# Substitutions in a minibinder against a TetR-type protein

The starting design is a 64-residue minibinder whose two helices lie against a helical face of an HTH tetR-type domain-containing protein.

Target sequence: MAITTKAALLRVAETQMRSKGYSAFSYADLAAQIGIRKASIHHHFPTKESLGAELIKDYIKRFDATLSSIEEMNTDPLLRLRGFARLFIISANEGLLPLCGALAAEMAALPLSLQGLTRVFFESQLDWLQATLNDGVRQRNWSLDKPVETYAFMLLSSLEGASLIDWTLGRSTDTLAGFDYLLETLVTRS

Starting design: MTELERLEAKVRRYARLVRIYKALWKRNGGSKNSPDYTLYEFAKWMLRRAKRYLARYLRREAAA

A model of the two together, with the target as the first chain:
Amino acid sequence: MAITTKAALLRVAETQMRSKGYSAFSYADLAAQIGIRKASIHHHFPTKESLGAELIKDYIKRFDATLSSIEEMNTDPLLRLRGFARLFIISANEGLLPLCGALAAEMAALPLSLQGLTRVFFESQLDWLQATLNDGVRQRNWSLDKPVETYAFMLLSSLEGASLIDWTLGRSTDTLAGFDYLLETLVTRS
Amino acid sequence: MTELERLEAKVRRYARLVRIYKALWKRNGGSKNSPDYTLYEFAKWMLRRAKRYLARYLRREAAA
Repeated sequence: MAITTKAALLRVAETQMRSKGYSAFSYADLAAQIGIRKASIHHHFPTKESLGAELIKDYIKRFDATLSSIEEMNTDPLLRLRGFARLFIISANEGLLPLCGALAAEMAALPLSLQGLTRVFFESQLDWLQATLNDGVRQRNWSLDKPVETYAFMLLSSLEGASLIDWTLGRSTDTLAGFDYLLETLVTRS
Repeated sequence: MTELERLEAKVRRYARLVRIYKALWKRNGGSKNSPDYTLYEFAKWMLRRAKRYLARYLRREAAA
């Protein structure tokens, strides 16, 4: 089955978004990279905002499908949290920021629709982490002495922060360092 | 806040966002090609996801 021009555009634009941000790439850049005319891009996506919205939606849906796979492969909440964190290593090994981090860095410059999608993307990750942490309480893997929201925020923050630092330094060695520490503390303290 | 209360609150939140984003989409012309439509469609997807989390929780509680 052949990849459509529209699908190819979304994949290339995603890489541009995760490497240099929404503001810095143009339809001319995409056209040159794919080997098509700018007019063809405008046919599929009349505005950059429409391309960005579809790109973000597609990425979030793929991310959620991956989280579902992690859940299917692992009944243990600890292994689910480790699987979530591994997605950040994958981004680091690609030499790219996670999409949510790249968008957050430009939040004020994004059109309002893309700001909305970015908020929903972060919320979806926090929701999943909160559900997984509460599963760990139910299964007696750990107890929580703070609201579950606080733990989820700390875990996601550690991954996003480490990803940004590793990306800036051109490496992937510390992406999980904060996450692993917080997780070890959660498990051993309980 | 209990886990049930948190899950129910998320369903209510996303239901509200669906209404807000639908109204925004219609106010801005109602085109299915607009980014507002994409945001509205995605809010609906998030509501379905929140409902799945709540349903999963309730099934686990019934089994315990």

The binder's first helix meets the target from Glu123 to Arg138, mostly through polar contacts. Its second helix covers target Ile60, Leu117 and Val120 and forms salt bridges with Asp64, Glu71, Asp135 and Arg138. All structures and binding effects here are model predictions, and experiments might show otherwise.

Each step makes substitutions in the binder and is compared with the baseline, the best design so far.

## Step 1: Tyr14→Arg and Pro35→Tyr

Tyr14 hydrogen-bonds to target Glu123 and Asp127, and Pro35 rests on target Glu49 and Ser50. The pair is predicted to weaken binding. No reliable pose emerges, so neither substitution can be singled out.

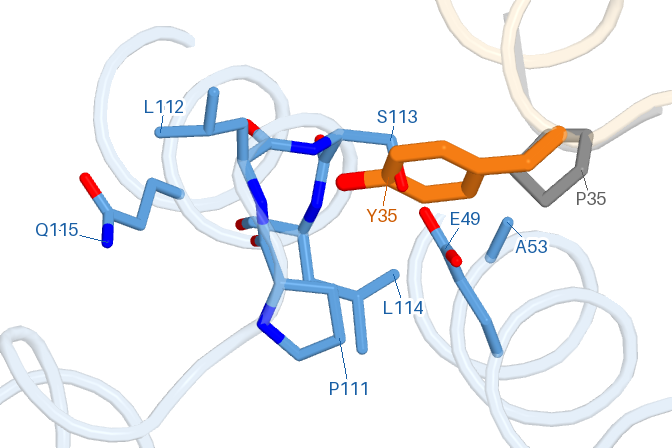
Pro35→Tyr overlaid on the baseline pose near target Glu49, Ala53 and Ser113, with the old side chain gray, the new one orange and target residues blue. Only one of the repeated predictions is pictured each time, with dashes for its possible hydrogen bonds; the text goes by what most predictions agree on, which may be fewer bonds.

## Step 2: Trp45→Phe

Trp45 lies against target Ile60, Lys61 and Asp64. With phenylalanine, the modelled interaction gets weaker. The binder's placement becomes uncertain, perhaps because this baseline needs the larger ring.

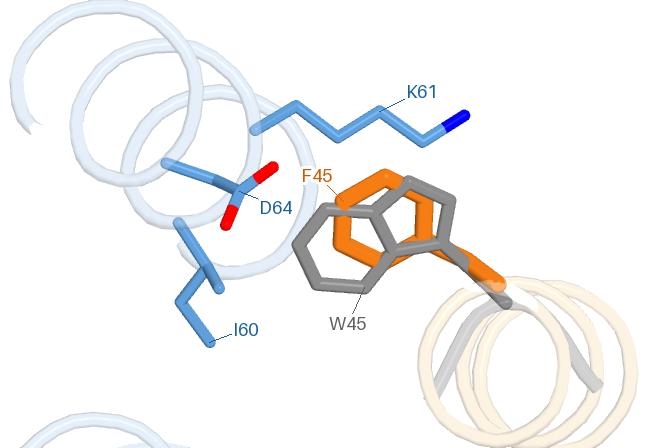
Trp45→Phe beside target Ile60, Lys61 and Asp64.

## Step 3: Arg13→Leu and Pro35→His

Arg13 forms a salt bridge with target Glu123, while Pro35 touches target Glu49 and Ser50. Predicted binding weakens. Leucine cannot pair with an acid, but without a dependable pose, histidine remains an equally possible cause.

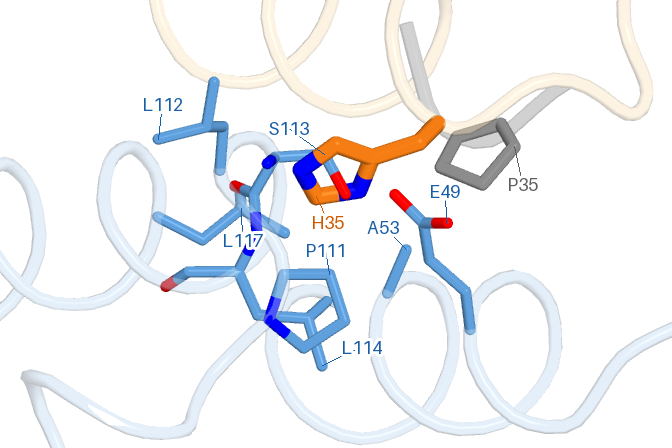
Pro35→His overlaid on the baseline pose near target Glu49, Ala53 and Leu117.

## Step 4: Phe42→Tyr and Arg49→Glu

Phe42 contacts target Ile60, Lys61, Leu117 and Val120. Arg49 pairs with target Asp64 and hydrogen-bonds to the backbone of Ser124. The modelled interaction gets much weaker, with no convincing pose. Glutamate may repel Asp64, and the tyrosine hydroxyl may suit its largely nonpolar surroundings poorly.

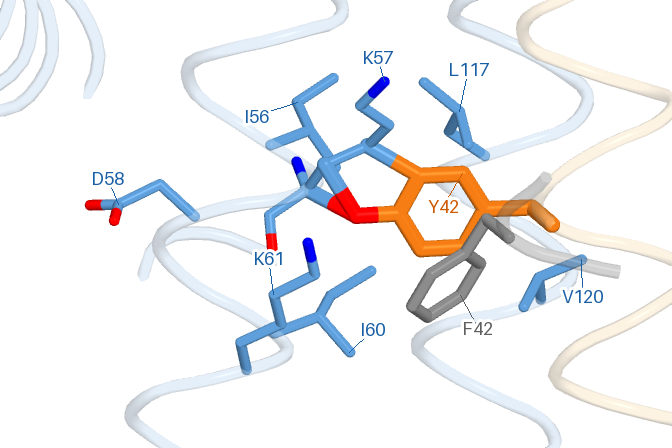
Phe42→Tyr among target Lys57, Ile60, Lys61, Leu117 and Val120.

## Step 5: Asn33→Thr and Met46→Asp

Asn33, in the loop, grazes target Ser50, and Met46 sits on target Val120 and Ser124. Predicted binding is essentially unchanged, and the baseline stays. Thr33 makes no lasting contact, and Asp46 only brushes the target. The binder shifts, losing the Arg13 salt bridge but gaining packing on target Lys57, Ser113 and Gly116, which may compensate.

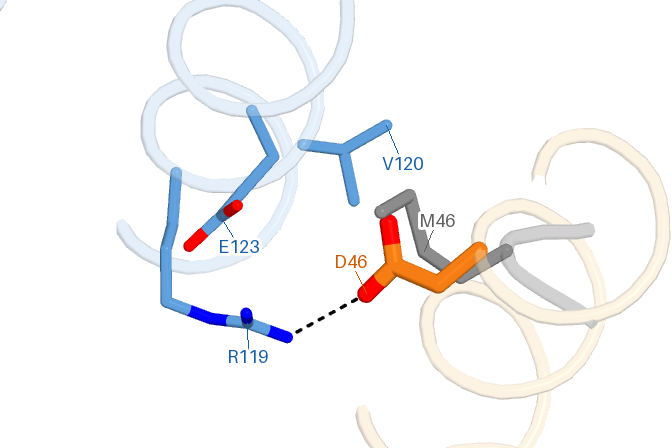
Met46→Asp near target Arg119, Val120 and Glu123, with the old binder overlaid on the new pose.

## Step 6: Tyr14→Arg and Arg49→Trp

Tyr14 bonds to target Glu123 and Asp127, and Arg49 to target Asp64 and Ser124. Replacing both is predicted to weaken binding. The pose is unresolved, though tryptophan could not preserve the Asp64 salt bridge.

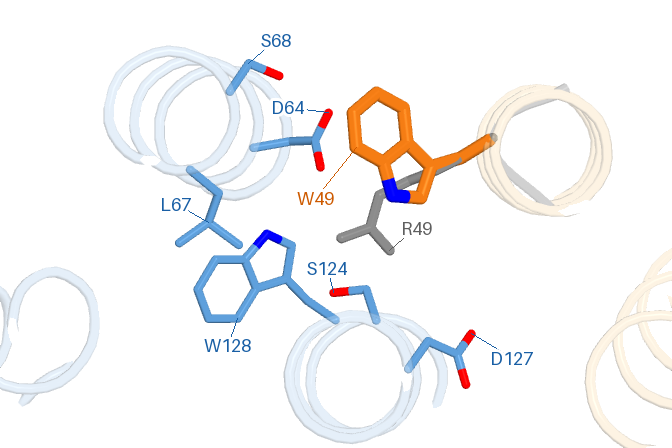
Arg49→Trp overlaid on the baseline pose near target Asp64, Ser124 and Asp127.

## Step 7: Glu3→Arg

Glu3 touches target Asn134 and pairs with Arg138, while lying near the like-charged Asp135. The charge reversal makes the modelled interaction weaker. No trustworthy pose results; repulsion from Arg138 plausibly outweighs any attraction to Asp135.

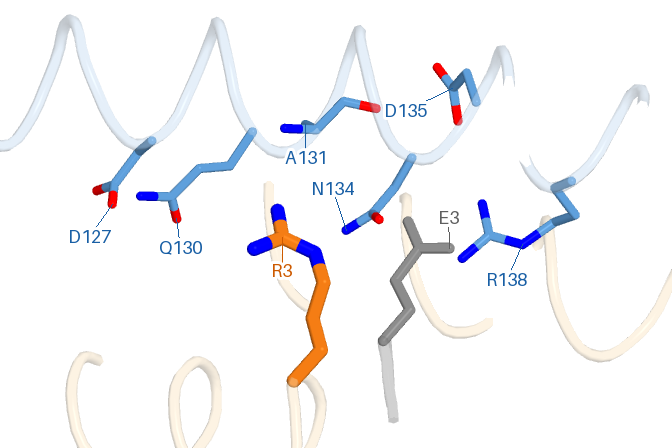
Glu3→Arg near target Asn134, Asp135 and Arg138.

## Step 8: Thr38→Ser

Thr38 rests against target Ala53 and Lys57. Removing its methyl group is predicted to strengthen binding greatly, and this variant becomes the baseline. Ser38 hydrogen-bonds to target Glu54 and Lys57, suggesting that the smaller side chain positions its hydroxyl more easily. Elsewhere, Arg49 gains a salt bridge with target Asp127, while Tyr14 loses its bond to that residue.

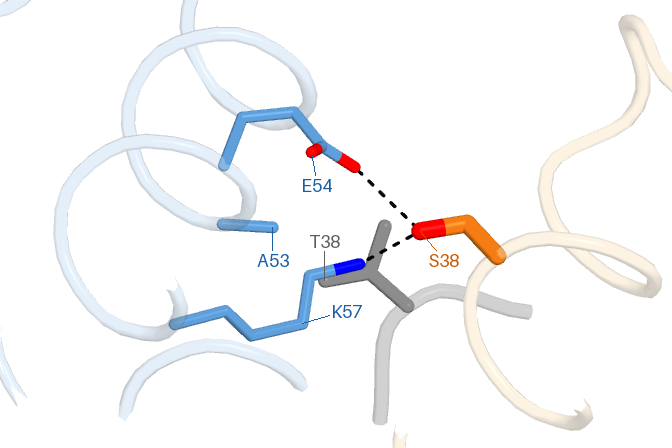
Thr38→Ser beside target Ala53, Glu54 and Lys57.

## Step 9: Tyr14→Arg and Arg49→Lys

Tyr14 now only skims target Val120 and Glu123, whereas Arg49 links target Asp64, Ser124 and Asp127. The modelled interaction gets far weaker. The pose shifts, Arg14 pairs with Asp127, and Lys49 keeps only Asp64. Lysine probably cannot match arginine's spread of hydrogen bonds, although Arg14 may also contribute.

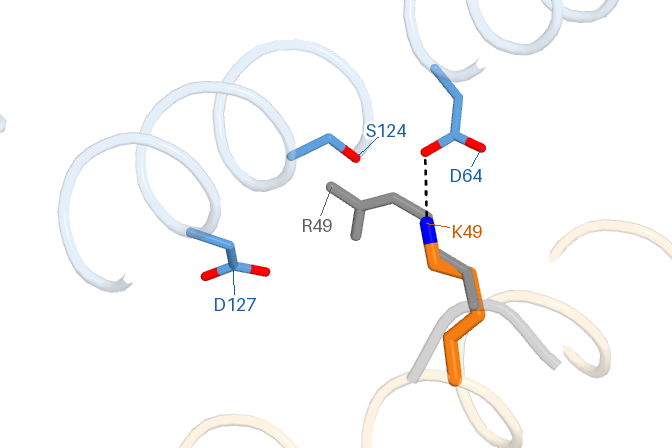
Arg49→Lys near target Asp64, Ser124 and Asp127.

## Step 10: Arg13→Phe

Arg13 is paired with target Glu123. Phenylalanine here is predicted to weaken binding. The ring finds no steady partner, so the lost salt bridge is the likely cost.

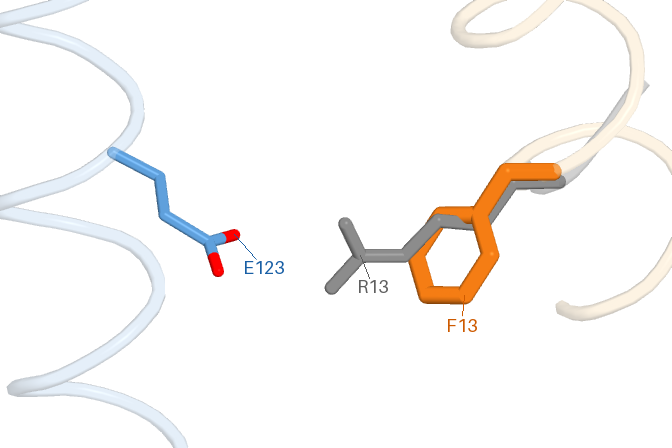
Arg13→Phe near target Glu123.

## Step 11: Ser38→Leu and Arg52→Gln

Ser38 bonds to target Glu54 and Lys57, and Arg52 forms a salt bridge with target Asp64. Predicted binding weakens sharply, and the binder has no well-defined placement. Leucine adds bulk and removes a hydroxyl, while glutamine removes a charge; either could be responsible.

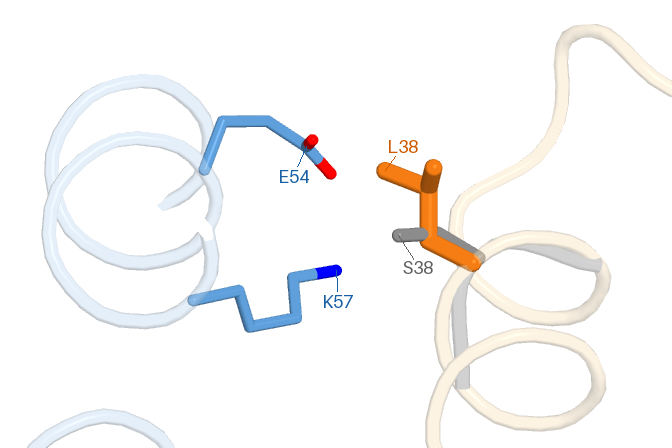
Ser38→Leu overlaid on the baseline pose near target Glu54 and Lys57.

## Step 12: Leu7→Tyr and Phe42→Thr

Leu7 has no consistent target contact, while Phe42 meets target Lys57, Ile60, Lys61 and Leu117. The modelled interaction gets much stronger, and both substitutions are carried forward. Tyr7 reaches target Ala131, and Thr42 retains Ile60 and Leu117. The binder shifts, bringing Arg6 onto target Val148. A smaller residue at 42 may permit this seating, but its effect cannot be separated from that of Tyr7.

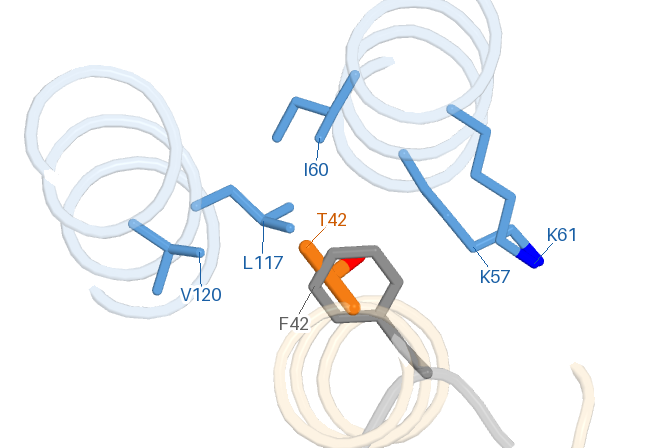
Phe42→Thr among target Lys57, Ile60, Lys61, Leu117 and Val120.

## Step 13: Arg13→Gln and Arg56→Tyr

Arg13 and Arg56 pair with target Glu123 and Glu71, respectively. Together, the substitutions are predicted to weaken binding substantially. Gln13 scarcely reaches Glu123, Tyr56 has no stable contact, and Tyr7 leaves target Ala131. Losing both salt bridges probably explains much of the decline.

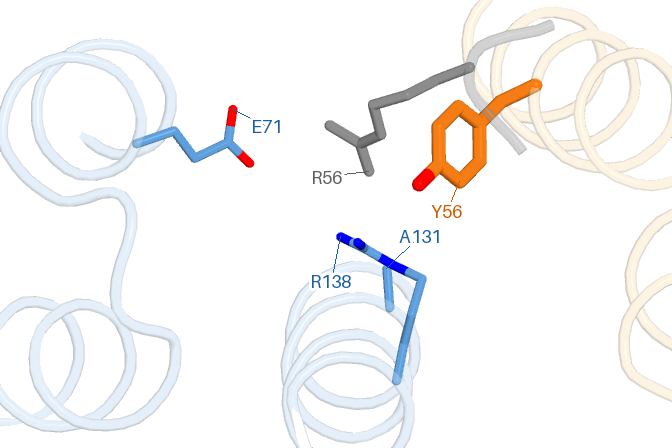
Arg56→Tyr near target Glu71, Ala131 and Arg138.

## Step 14: Lys10→Arg and Trp45→Phe

Lys10 pairs with target Asp127 and bonds to Gln130. Trp45 touches target Lys61 and bonds to Asp64. The modelled interaction is about as strong as before, so the baseline stands. Arg10 reproduces lysine's contacts, and Phe45 lies against Lys61 and Asp64. The contrast with step 2 may reflect the altered baseline or compensation by Arg10.

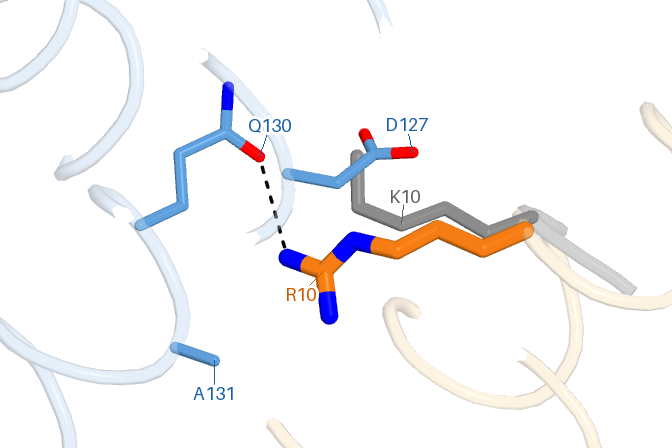
Lys10→Arg near target Asp127, Gln130 and Ala131.

## Step 15: Tyr14→Trp and Met46→Phe

Tyr14 hydrogen-bonds to target Asp127, and Met46 touches target Ser124. The pair is predicted to strengthen binding and joins the baseline. Trp14 keeps the Asp127 bond while covering target Val120, Glu123 and Ser124. Phe46 contacts target Ile60, Asp64 and Ser124. The larger side chains probably fill the interface better, though their separate shares are unknown.

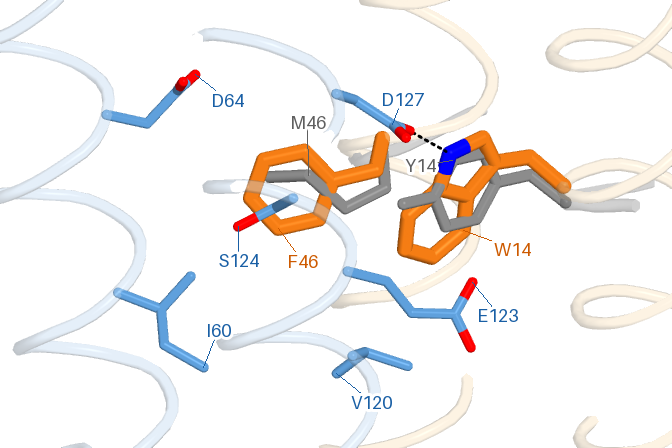
Tyr14→Trp and Met46→Phe against target Ile60, Asp64, Val120, Glu123, Ser124 and Asp127.

## Step 16: Glu3→Ile and Tyr53→Glu

Glu3 contacts target Asn134 and Arg138, and binder Tyr53 rests on target Ala131. The modelled interaction gets considerably weaker. Neither new residue holds a contact, and Tyr7 and Lys10 lose their packing on Ala131 and salt bridge with Asp127, respectively. Both substitutions may help loosen this end of the interface.

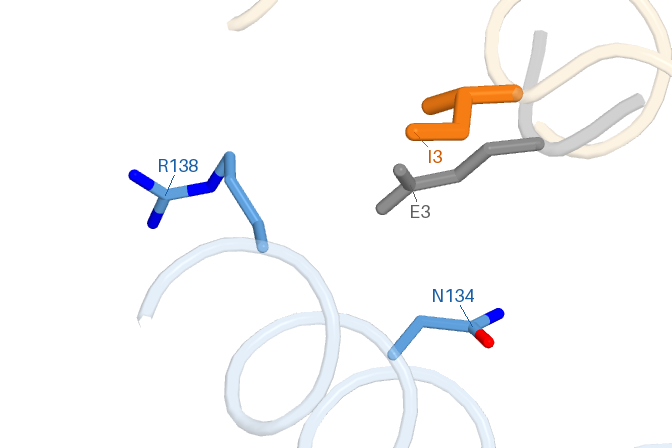
Glu3→Ile near target Asn134 and Arg138.

## The resulting design

The best design comes from step 15 and carries Leu7→Tyr, Tyr14→Trp, Thr38→Ser, Phe42→Thr and Met46→Phe. Its interface is confidently modelled, and its predicted binding is much stronger than that of the starting design.

Final sequence: MTELERYEAKVRRWARLVRIYKALWKRNGGSKNSPDYSLYETAKWFLRRAKRYLARYLRREAAA

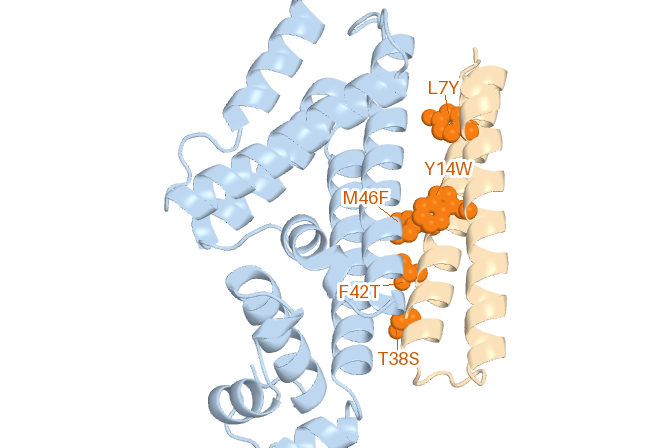
The final complex, with the target pale blue, the binder pale orange and side chains that differ from the start as orange spheres.

## What this target wants from a binder

The predictions favor charges that complement this largely acidic face: binder Arg13 for target Glu123, Arg49 for Asp64, Arg56 for Glu71, and lysine or arginine at position 10 for Asp127. Binder Glu3 supplies the opposite charge for target Arg138.

They also favor small hydroxyl-bearing residues at binder positions 38 and 42, with serine against target Ala53 and Lys57, and threonine against Ile60 and Leu117. Aromatics suit the rest: Trp14 and Phe46 around target Ser124, Trp45 beside Lys61 and Asp64, and Tyr7 and Tyr53 on Ala131.

The clearest changes to avoid are a positive charge at position 3 and loss of the charge at 13. Replacing Arg49, even with lysine, placing arginine at 14, or enlarging residues 35, 38 or 42 also accompanies weaker predicted binding, but that evidence comes only from paired substitutions.